# Side-chain swaps in a nanobody against a bacterial Tat pathway signal sequence domain protein

The target is a bacterial Tat pathway signal sequence domain protein: MAQDKPAAESAPKEAIDIELNKLEPGNNGCRAFMVMHNGTARTYSNLQLDLVVFDPKGIIVDQLAVDMAPLSAGKTMVKVFEIAGHDCGNFGRVLLNDVLTCKAGDAAVEHCIDLLVPTSRAPIGFIK

The starting nanobody, numbered sequentially along its chain, is: QVQLVESGGGLVQAGGSLRLSCAASGRTDIILKMGWFRQAPGKERDIVAAIILKFDVTYYADSVKGRFTISRDNAKNTVYLQMNSLKPEDTAVYYCNAYLPSKDYSGGFDSWGQGTQVTVSS

Predicted starting complex, target first:
């Protein structure tokens, strides 16, 4: 009797979307707002990202580690962090360089970098 | 588990120079950045200089550009801060910092030395 939605709507690719949503001046640098959506069936207890930041000329100006966990299956969340010592205008793009730690419960998860899909609404790019 | 030991602080006249050293030991292979922060009485701890170890990229606060130089010796796991043309406003406790990914899978974190006093007299 009940009809389910078509499989195309209910079976997206396994992906963790990560959007650089906004940059704004902070107290001691540039505050970054990341919006994440966990489109996988796993709940992550750790998802530590290695981020490399470039200036507008493409020269590396910073590197930081940011943990996006805990991140429940199906959840959308916002992570706010500061890129210390820099004005936001000094950035040209952000690179998702690597995943340093990826765990679901106590178990390590392999190849998490392949699940992450960076995008940007900010004036700078967010690439992999 | 990273341990940081600073040395080289002291009293110096304005216009003088000092060189700070910070030796790192323990899990030094996972350190992403090293640097120096300073804290004057009644003030927040502020970044002075940093170096991104993998890329050999340096950063300086505006207040020290042209006067201070950060450098490193990978063989000794040591970073240095050469401080030239010192001013009384440089007076502070200087802390060595190492930025690491967490061993227990939390986010990145800062490890700190005990600090070394730099006093610049007029």
């Amino acid at each position: 009797m009940a009809q389910d939605k078509p499989a195309a709507e209910s079976a997206p690719k396994e992906a963790i979307d990560i959007e650089l949503n906004k940059l704004e001046p902070g107290n001691n640098g540039c505050r970054a707002f990341m919006v994440m959506h966990n489109g996988t069936a796993r709940t992550y207890s750790n998802l530590q990202l290695d981020l490399v930041v470039f200036d507008p000329k493409g020269i590396i100006v910073d590197q930081l580690a940011v943990d996006m966990a805990p991140l429940s299956a199906g959840k959308t969340m916002v992570k706010v962090f500061e890129i210390a010592g820099h004005d936001c205008g000094n950035f040209g793009r952000v690179l998702l360089n690597d995943v340093l730690t990826c765990k679901a419960g106590d178990a390590a998860v392999e190849h998490c970098i392949d699940l992450l899909v960076p995008t940007s609404r900010a004036p700078i790019g967010f690439i992999k | 588990q990273v341990q940081l030991v600073e040395s080289g602080g002291g009293l110096v006249q304005a216009g003088g120079s000092l060189r700070l050293s910070c030796a790192a030991s323990g899990r030094t292979d996972i350190i992403l950045k090293m640097g120096w922060f300073r804290q004057a009485p009644g003030k927040e701890r502020d970044i002075v200089a940093a170096i991104i170890l993998k890329f050999d990229v340096t950063y300086y606060a505006d207040s020290v550009k042209g006067r201070f130089t950060i450098s490193r010796d990978n063989a000794k796991n040591t970073v240095y801060l050469q401080m030239n043309s010192l001013k009384p406003e440089d007076t502070a406790v200087y802390y060595c910092n190492a930025y690491l990914p967490s061993k227990d899978y939390s986010g990145g974190f800062d490890s700190w030395g005990q600090g070394t006093q730099v006093t610049v007299s007029s």

All structures and binding effects here are computed, and only experiments could confirm them.

## CDR3 and its neighbouring loops

True or false: Tyr99→Ile in CDR3 makes the nanobody a weaker predicted binder? True, it becomes weaker. Tyr99 rests against target Leu64 and Ala65 and hydrogen-bonds to the Ala65 backbone. Isoleucine, shorter and without a hydroxyl, keeps no lasting contact. The pose shifts, bringing binder Leu32 against target Ala65 but breaking binder Gly107's backbone bond to target Gln48. Tyrosine's reach and polar tip both seem useful, and it stays.

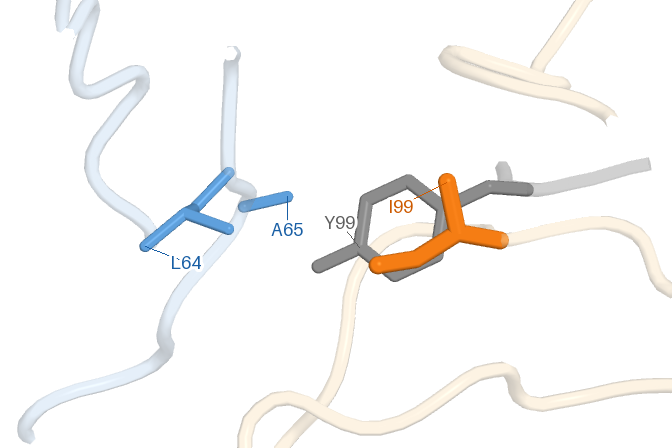
Tyr99→Ile beside target Leu64 and Ala65, with the old side chain gray, the new one orange and target residues blue. These views use one predicted model apiece and draw its polar contacts as dashes; a bond that most other predictions lack is treated as absent in the text.

Is predicted binding worse or better with Lys33→Tyr in CDR1 plus Gly107→Ile in CDR3? Much worse. In the parent sequence, Lys33 forms a salt bridge with target Asp62 and bonds to the Gln63 backbone, while Gly107's backbone bonds to target Gln48. The mutant cannot be placed reliably on the target. Lost charge or added bulk could be responsible, but the swaps cannot be judged separately, and both are dropped.

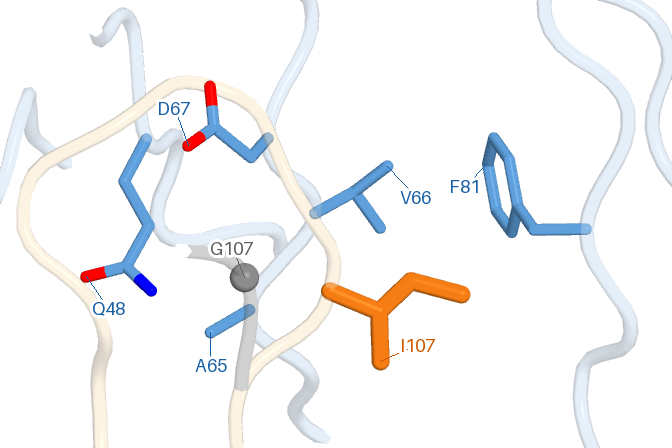
Gly107→Ile, laid onto the parent's pose, with target Gln48, Ala65, Val66, Asp67 and Phe81.

If we swap in Tyr105→Gly in CDR3, does the modelled binder hold on any differently? Yes, it holds on better. Tyr105 lies against target Asn46 and Thr101, with a backbone bond to Asn46. Glycine only grazes target Asn46, Gln48 and Asp67, and binder Asp104 takes over the backbone bond. Binder Tyr59 also loses its bond to target Gly85. The contacts alone do not explain the gain, though removing the ring may let the loop settle more comfortably. This mutant becomes the parent sequence.

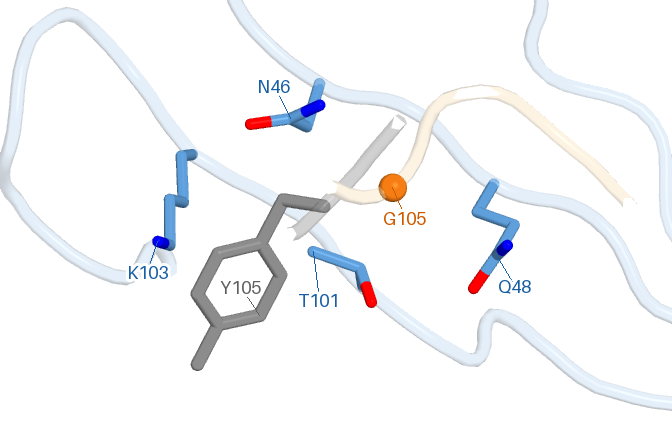
Tyr105→Gly with target Asn46, Gln48, Thr101 and Lys103.

## CDR2 together with CDR3

Does Val57→Asn in CDR2 plus Ser106→Ala in CDR3 leave predicted binding better or worse than the parent's? Neither; it looks about equal. Asn57 keeps valine's contact with target Ile60 and adds a hydrogen bond to its backbone. Position 106 only brushes the target as either residue, and binder Ile47 gains contact with target Gly85. The new bond may merely repay the cost of taking an amide out of water. Neither swap is kept.

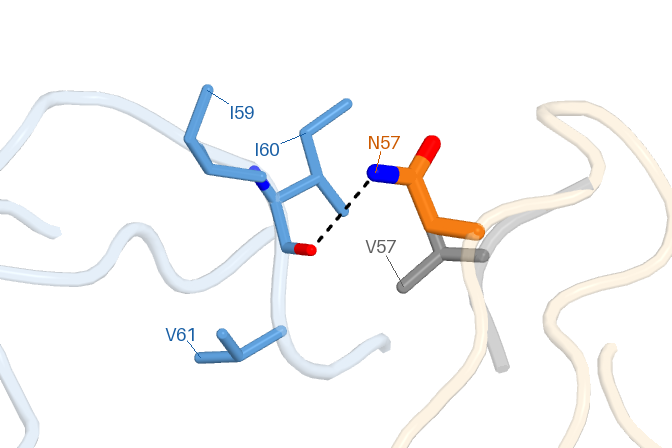
Val57→Asn with target Ile59, Ile60 and Val61.

Would a mutant with Ile52→Leu in CDR2 and Gly107→Asp in CDR3 be expected to bind less well than the parent sequence? No, it would bind better. Leu52 keeps isoleucine's contact with target Asp62 but leaves Gln63, which binder Phe55 now touches. Asp107 trades glycine's bond to target Gln48 for a salt bridge with Lys79 and a bond to the Asp67 backbone. The backbones of binder Gly105 and Ser106 also bond to target Asn46 and Gln48, respectively. The charge pair is an attractive explanation, but the swaps arrive together, and both are carried forward.

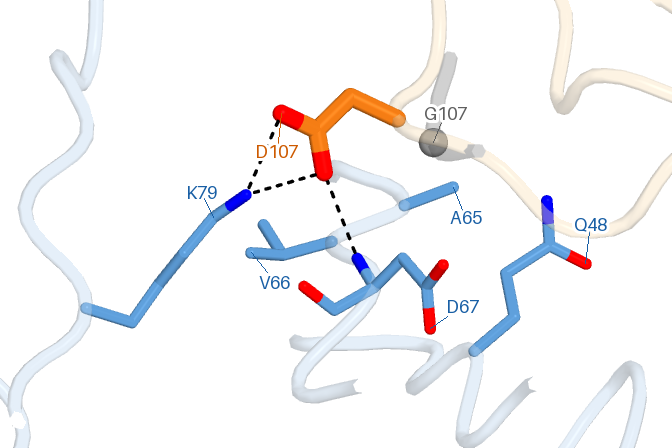
Gly107→Asp with target Gln48, Ala65, Val66, Asp67 and Lys79.

## The middle of CDR3

True or false: Asp107→Leu weakens predicted binding? True, and by a wide margin. Leucine reaches target Phe81 but can neither pair with Lys79 nor bond to the Asp67 backbone. Binder residues 104 to 106 also lose their backbone bonds to target Asn46 and Gln48. Aspartate appears to anchor this whole stretch of loop, so it remains.

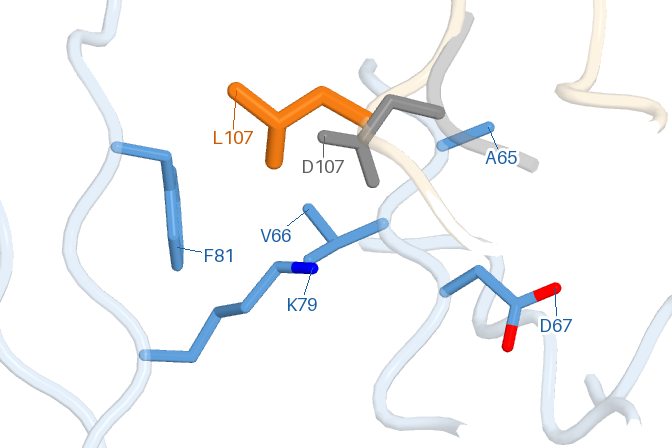
Asp107→Leu with target Ala65, Val66, Asp67, Lys79 and Phe81.

Is modelled binding worse or better with Ser106→Glu? Neither; it is essentially unchanged. Both residues bond to target Gln48 through the backbone, which probably makes the side chain secondary. Binder Gly105's bond to target Asn46 and binder Tyr59's contact with target His86 disappear at little apparent cost. The parent keeps serine.

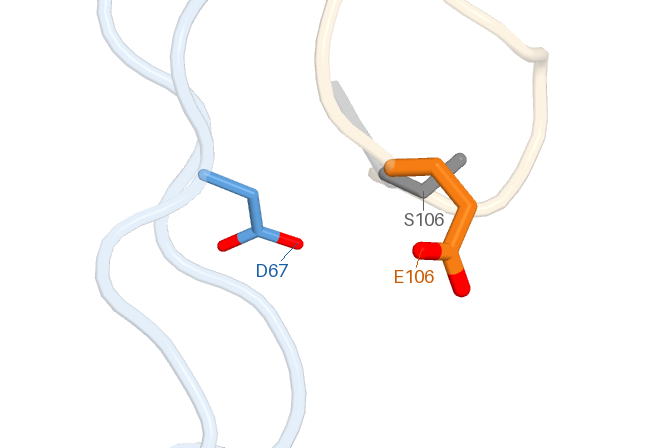
Ser106→Glu beside target Asp67.

With Gly105→Ser swapped in, is the binder predicted to hold on any differently? Not really; it is much as before. Serine only skims target Ser45, Asn46, Asp67 and Ala69, and the backbone bonds from binder positions 104 and 105 to Asn46 are lost. Binder Asp107 gains contact with target Val66. Since serine matches glycine, and glycine outdoes tyrosine, small size may be what counts. Glycine stays.

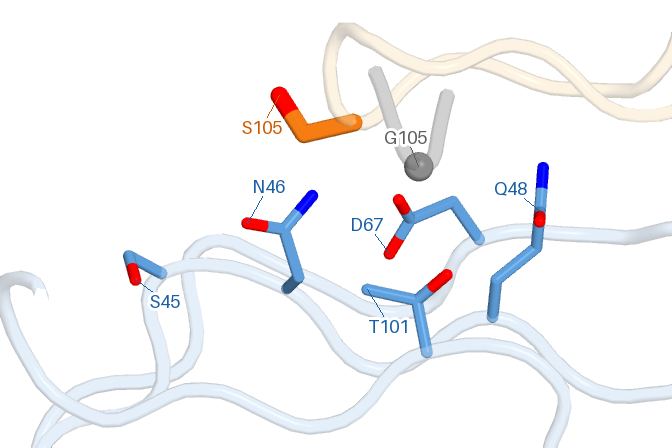
Gly105→Ser with target Ser45, Asn46, Gln48, Asp67 and Thr101.

Does Asp107→Tyr leave computed binding better or worse than the parent's? Far worse. Tyrosine settles against target Val66 and Phe81 and bonds to the Val80 backbone, but gives up the Lys79 salt bridge and the Asp67 bond. Binder Asp104 and Gly105 also let go of target Asn46. As with leucine, new hydrophobic contact seems a poor substitute for aspartate's polar interactions, and the swap is discarded.

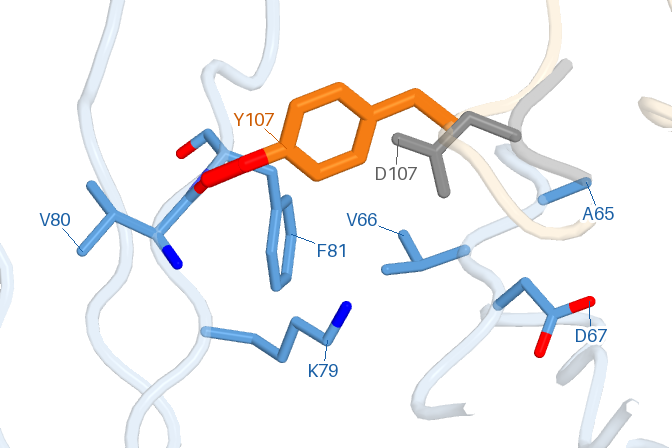
Asp107→Tyr with target Ala65, Val66, Asp67, Lys79, Val80 and Phe81.

Would the Asp104→Val mutant be expected to bind less well than the parent sequence? No, about as well. Asp104's backbone bonds to target Asn46, whereas valine hardly reaches it, and binder Gly105's bond there goes too. This again suggests that the Asn46 bonds are dispensable while Asp107 is present. The parent is unchanged.

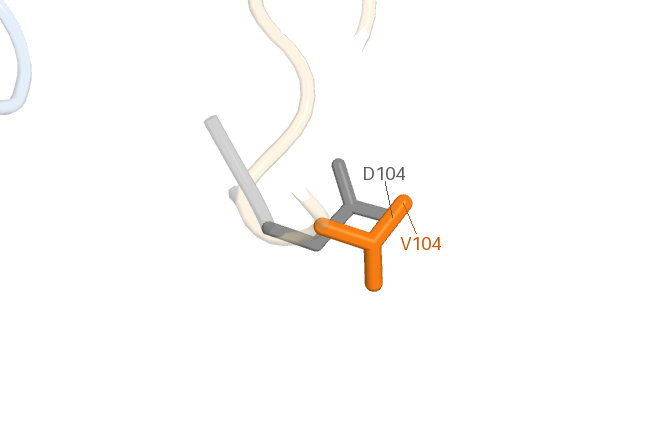
Asp104→Val, with no target residue close enough to be drawn.

## Across the binding loops

True or false: Leu32→Tyr in CDR1 makes the nanobody a weaker predicted binder? False, it becomes stronger. Leucine touches only target Gln63. Tyrosine spreads across Gln63, Leu64 and Ala65 and hydrogen-bonds to target Asp50. A broad ring with a polar tip seems to suit this strand surface, outweighing the loss of binder Lys33's bond to target Gln63 and binder Tyr59's contact with target His86. This mutant is the new parent sequence.

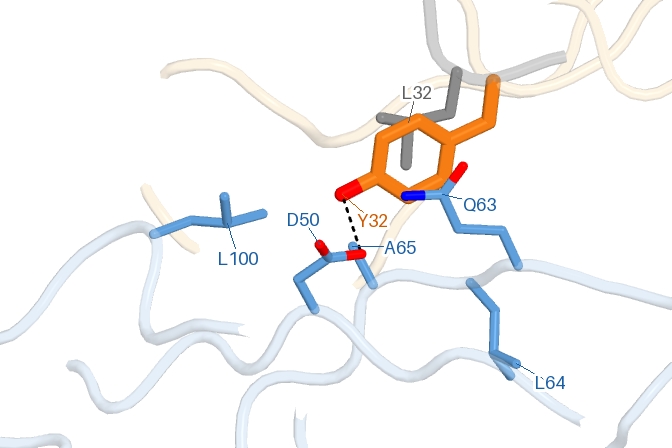
Leu32→Tyr with target Asp50, Gln63, Leu64, Ala65 and Leu100.

Is predicted binding worse or better with Gly108→Asp in CDR3? Much worse. Gly108 makes a backbone-to-backbone hydrogen bond with target Ala65, while aspartate has no stable contact. Binder Tyr32 also slips off Ala65, and binder Asp107 loses its bond to target Asp67, despite some gains in CDR1 and CDR2. The close backbone approach probably needs glycine's small size or flexibility, and glycine is retained.

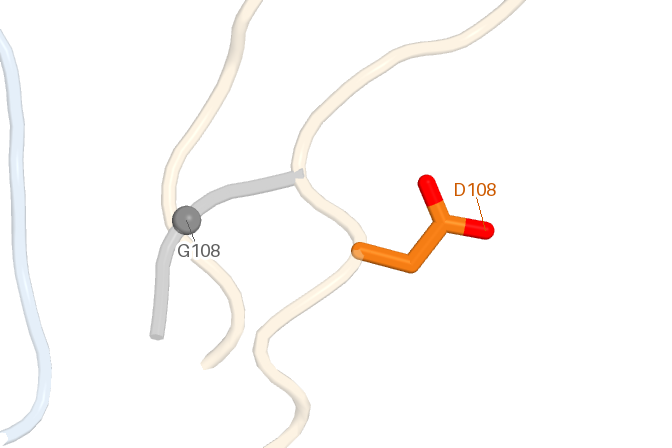
Gly108→Asp, with the old binder laid onto the new pose and no target residue close enough to be drawn.

If we swap in Leu52→Thr in CDR2, does the modelled grip change? Yes, it loosens greatly. Leucine sits against target Asp62, as isoleucine does in the starting design, but threonine makes no dependable contact. One lost contact hardly explains so large a drop; a bigger nonpolar side chain may also shelter the salt bridge between binder Lys33 and target Asp62. Leucine stays.

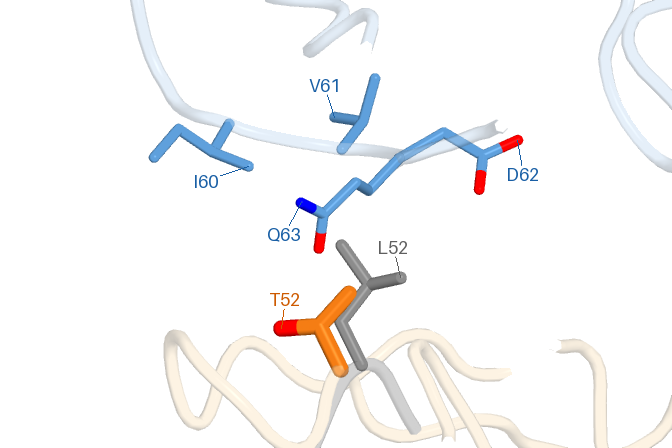
Leu52→Thr with target Ile60, Val61, Asp62 and Gln63.

Does Tyr32→Thr in CDR1 leave predicted binding better or worse than the parent's? Far worse. Threonine merely brushes target Gln63, giving up Asp50, Leu64 and Ala65. Binder Phe55 loses target Ile60, and binder Pro101 loses target Leu100. New contacts from framework Phe37 and Ile47 around target Gly85 do not compensate. A hydroxyl without tyrosine's reach seems insufficient, so the swap is dropped.

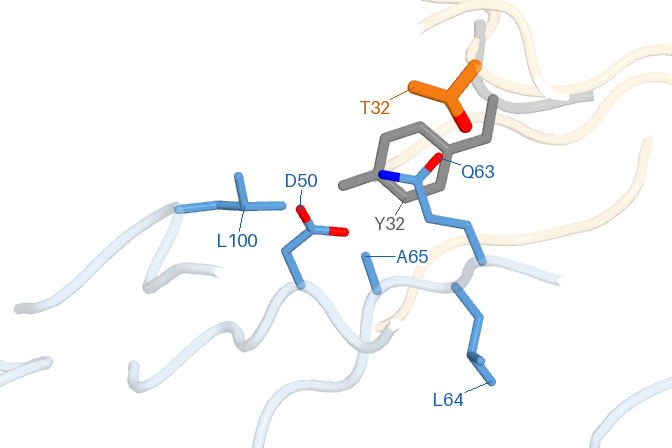
Tyr32→Thr with target Asp50, Gln63, Leu64, Ala65 and Leu100.

Would a mutant with Ser102→Arg and Asp107→Glu in CDR3 be expected to bind less well than the parent sequence? Yes, less well. Arg102 preserves serine's backbone bond to target Gln48. Glu107 keeps the salt bridge with target Lys79 and touches Val66, but loses the Asp67 backbone bond. Glutamate may be too long to make both polar links, although arginine could also be responsible. Neither swap is kept.

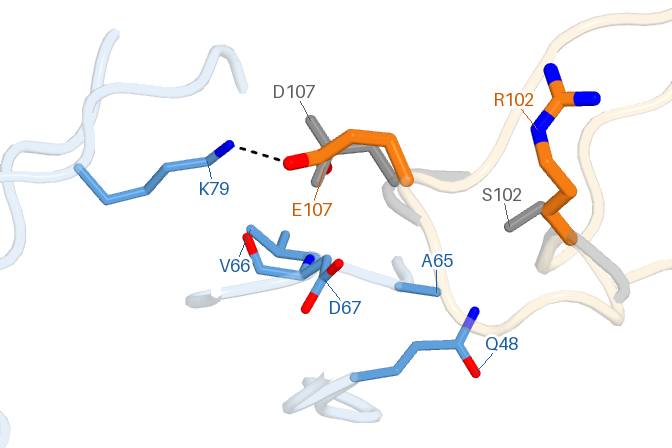
Ser102→Arg and Asp107→Glu with target Gln48, Ala65, Val66, Asp67 and Lys79.

## The whole interface

The best design carries Leu32→Tyr, Ile52→Leu, Tyr105→Gly and Gly107→Asp. It has a confidently modelled interface and far better predicted binding than the starting nanobody.

Its sequence is: QVQLVESGGGLVQAGGSLRLSCAASGRTDIIYKMGWFRQAPGKERDIVAAILLKFDVTYYADSVKGRFTISRDNAKNTVYLQMNSLKPEDTAVYYCNAYLPSKDGSDGFDSWGQGTQVTVSS

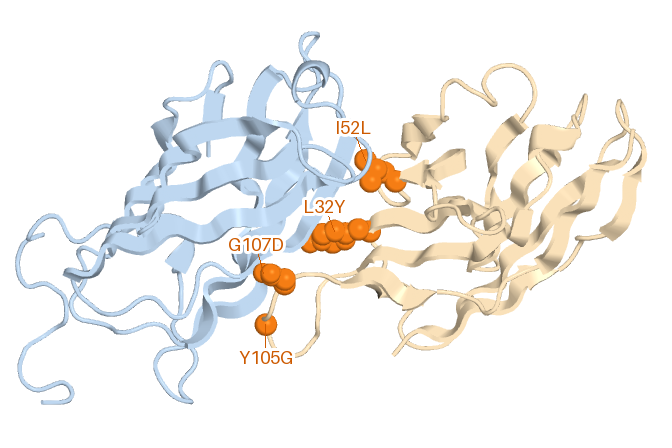
The final complex, with the target pale blue, the binder pale orange and side chains that differ from the start as orange spheres.

The predictions favor a binder that covers the target from Ile60 to Asp67. Tyrosines suit binder positions 32 and 99, combining ring contact with hydrogen bonds to target Asp50 and the Ala65 backbone. Aspartate suits position 107, where it engages both target Lys79 and the Asp67 backbone. Glycine at 108 allows backbone pairing with target Ala65, and a sizeable aliphatic residue at 52 reaches target Asp62. Binder Lys33's salt bridge to Asp62 and the nonpolar contacts of binder Phe55, Val57 and Pro101 complete the interface, though none is tested alone.

Binder positions 104 and 106 appear tolerant, and 105 does best when small. The predictions argue against shorter side chains at 32, 52 or 99, hydrophobic bulk in place of Asp107, and aspartate at 108.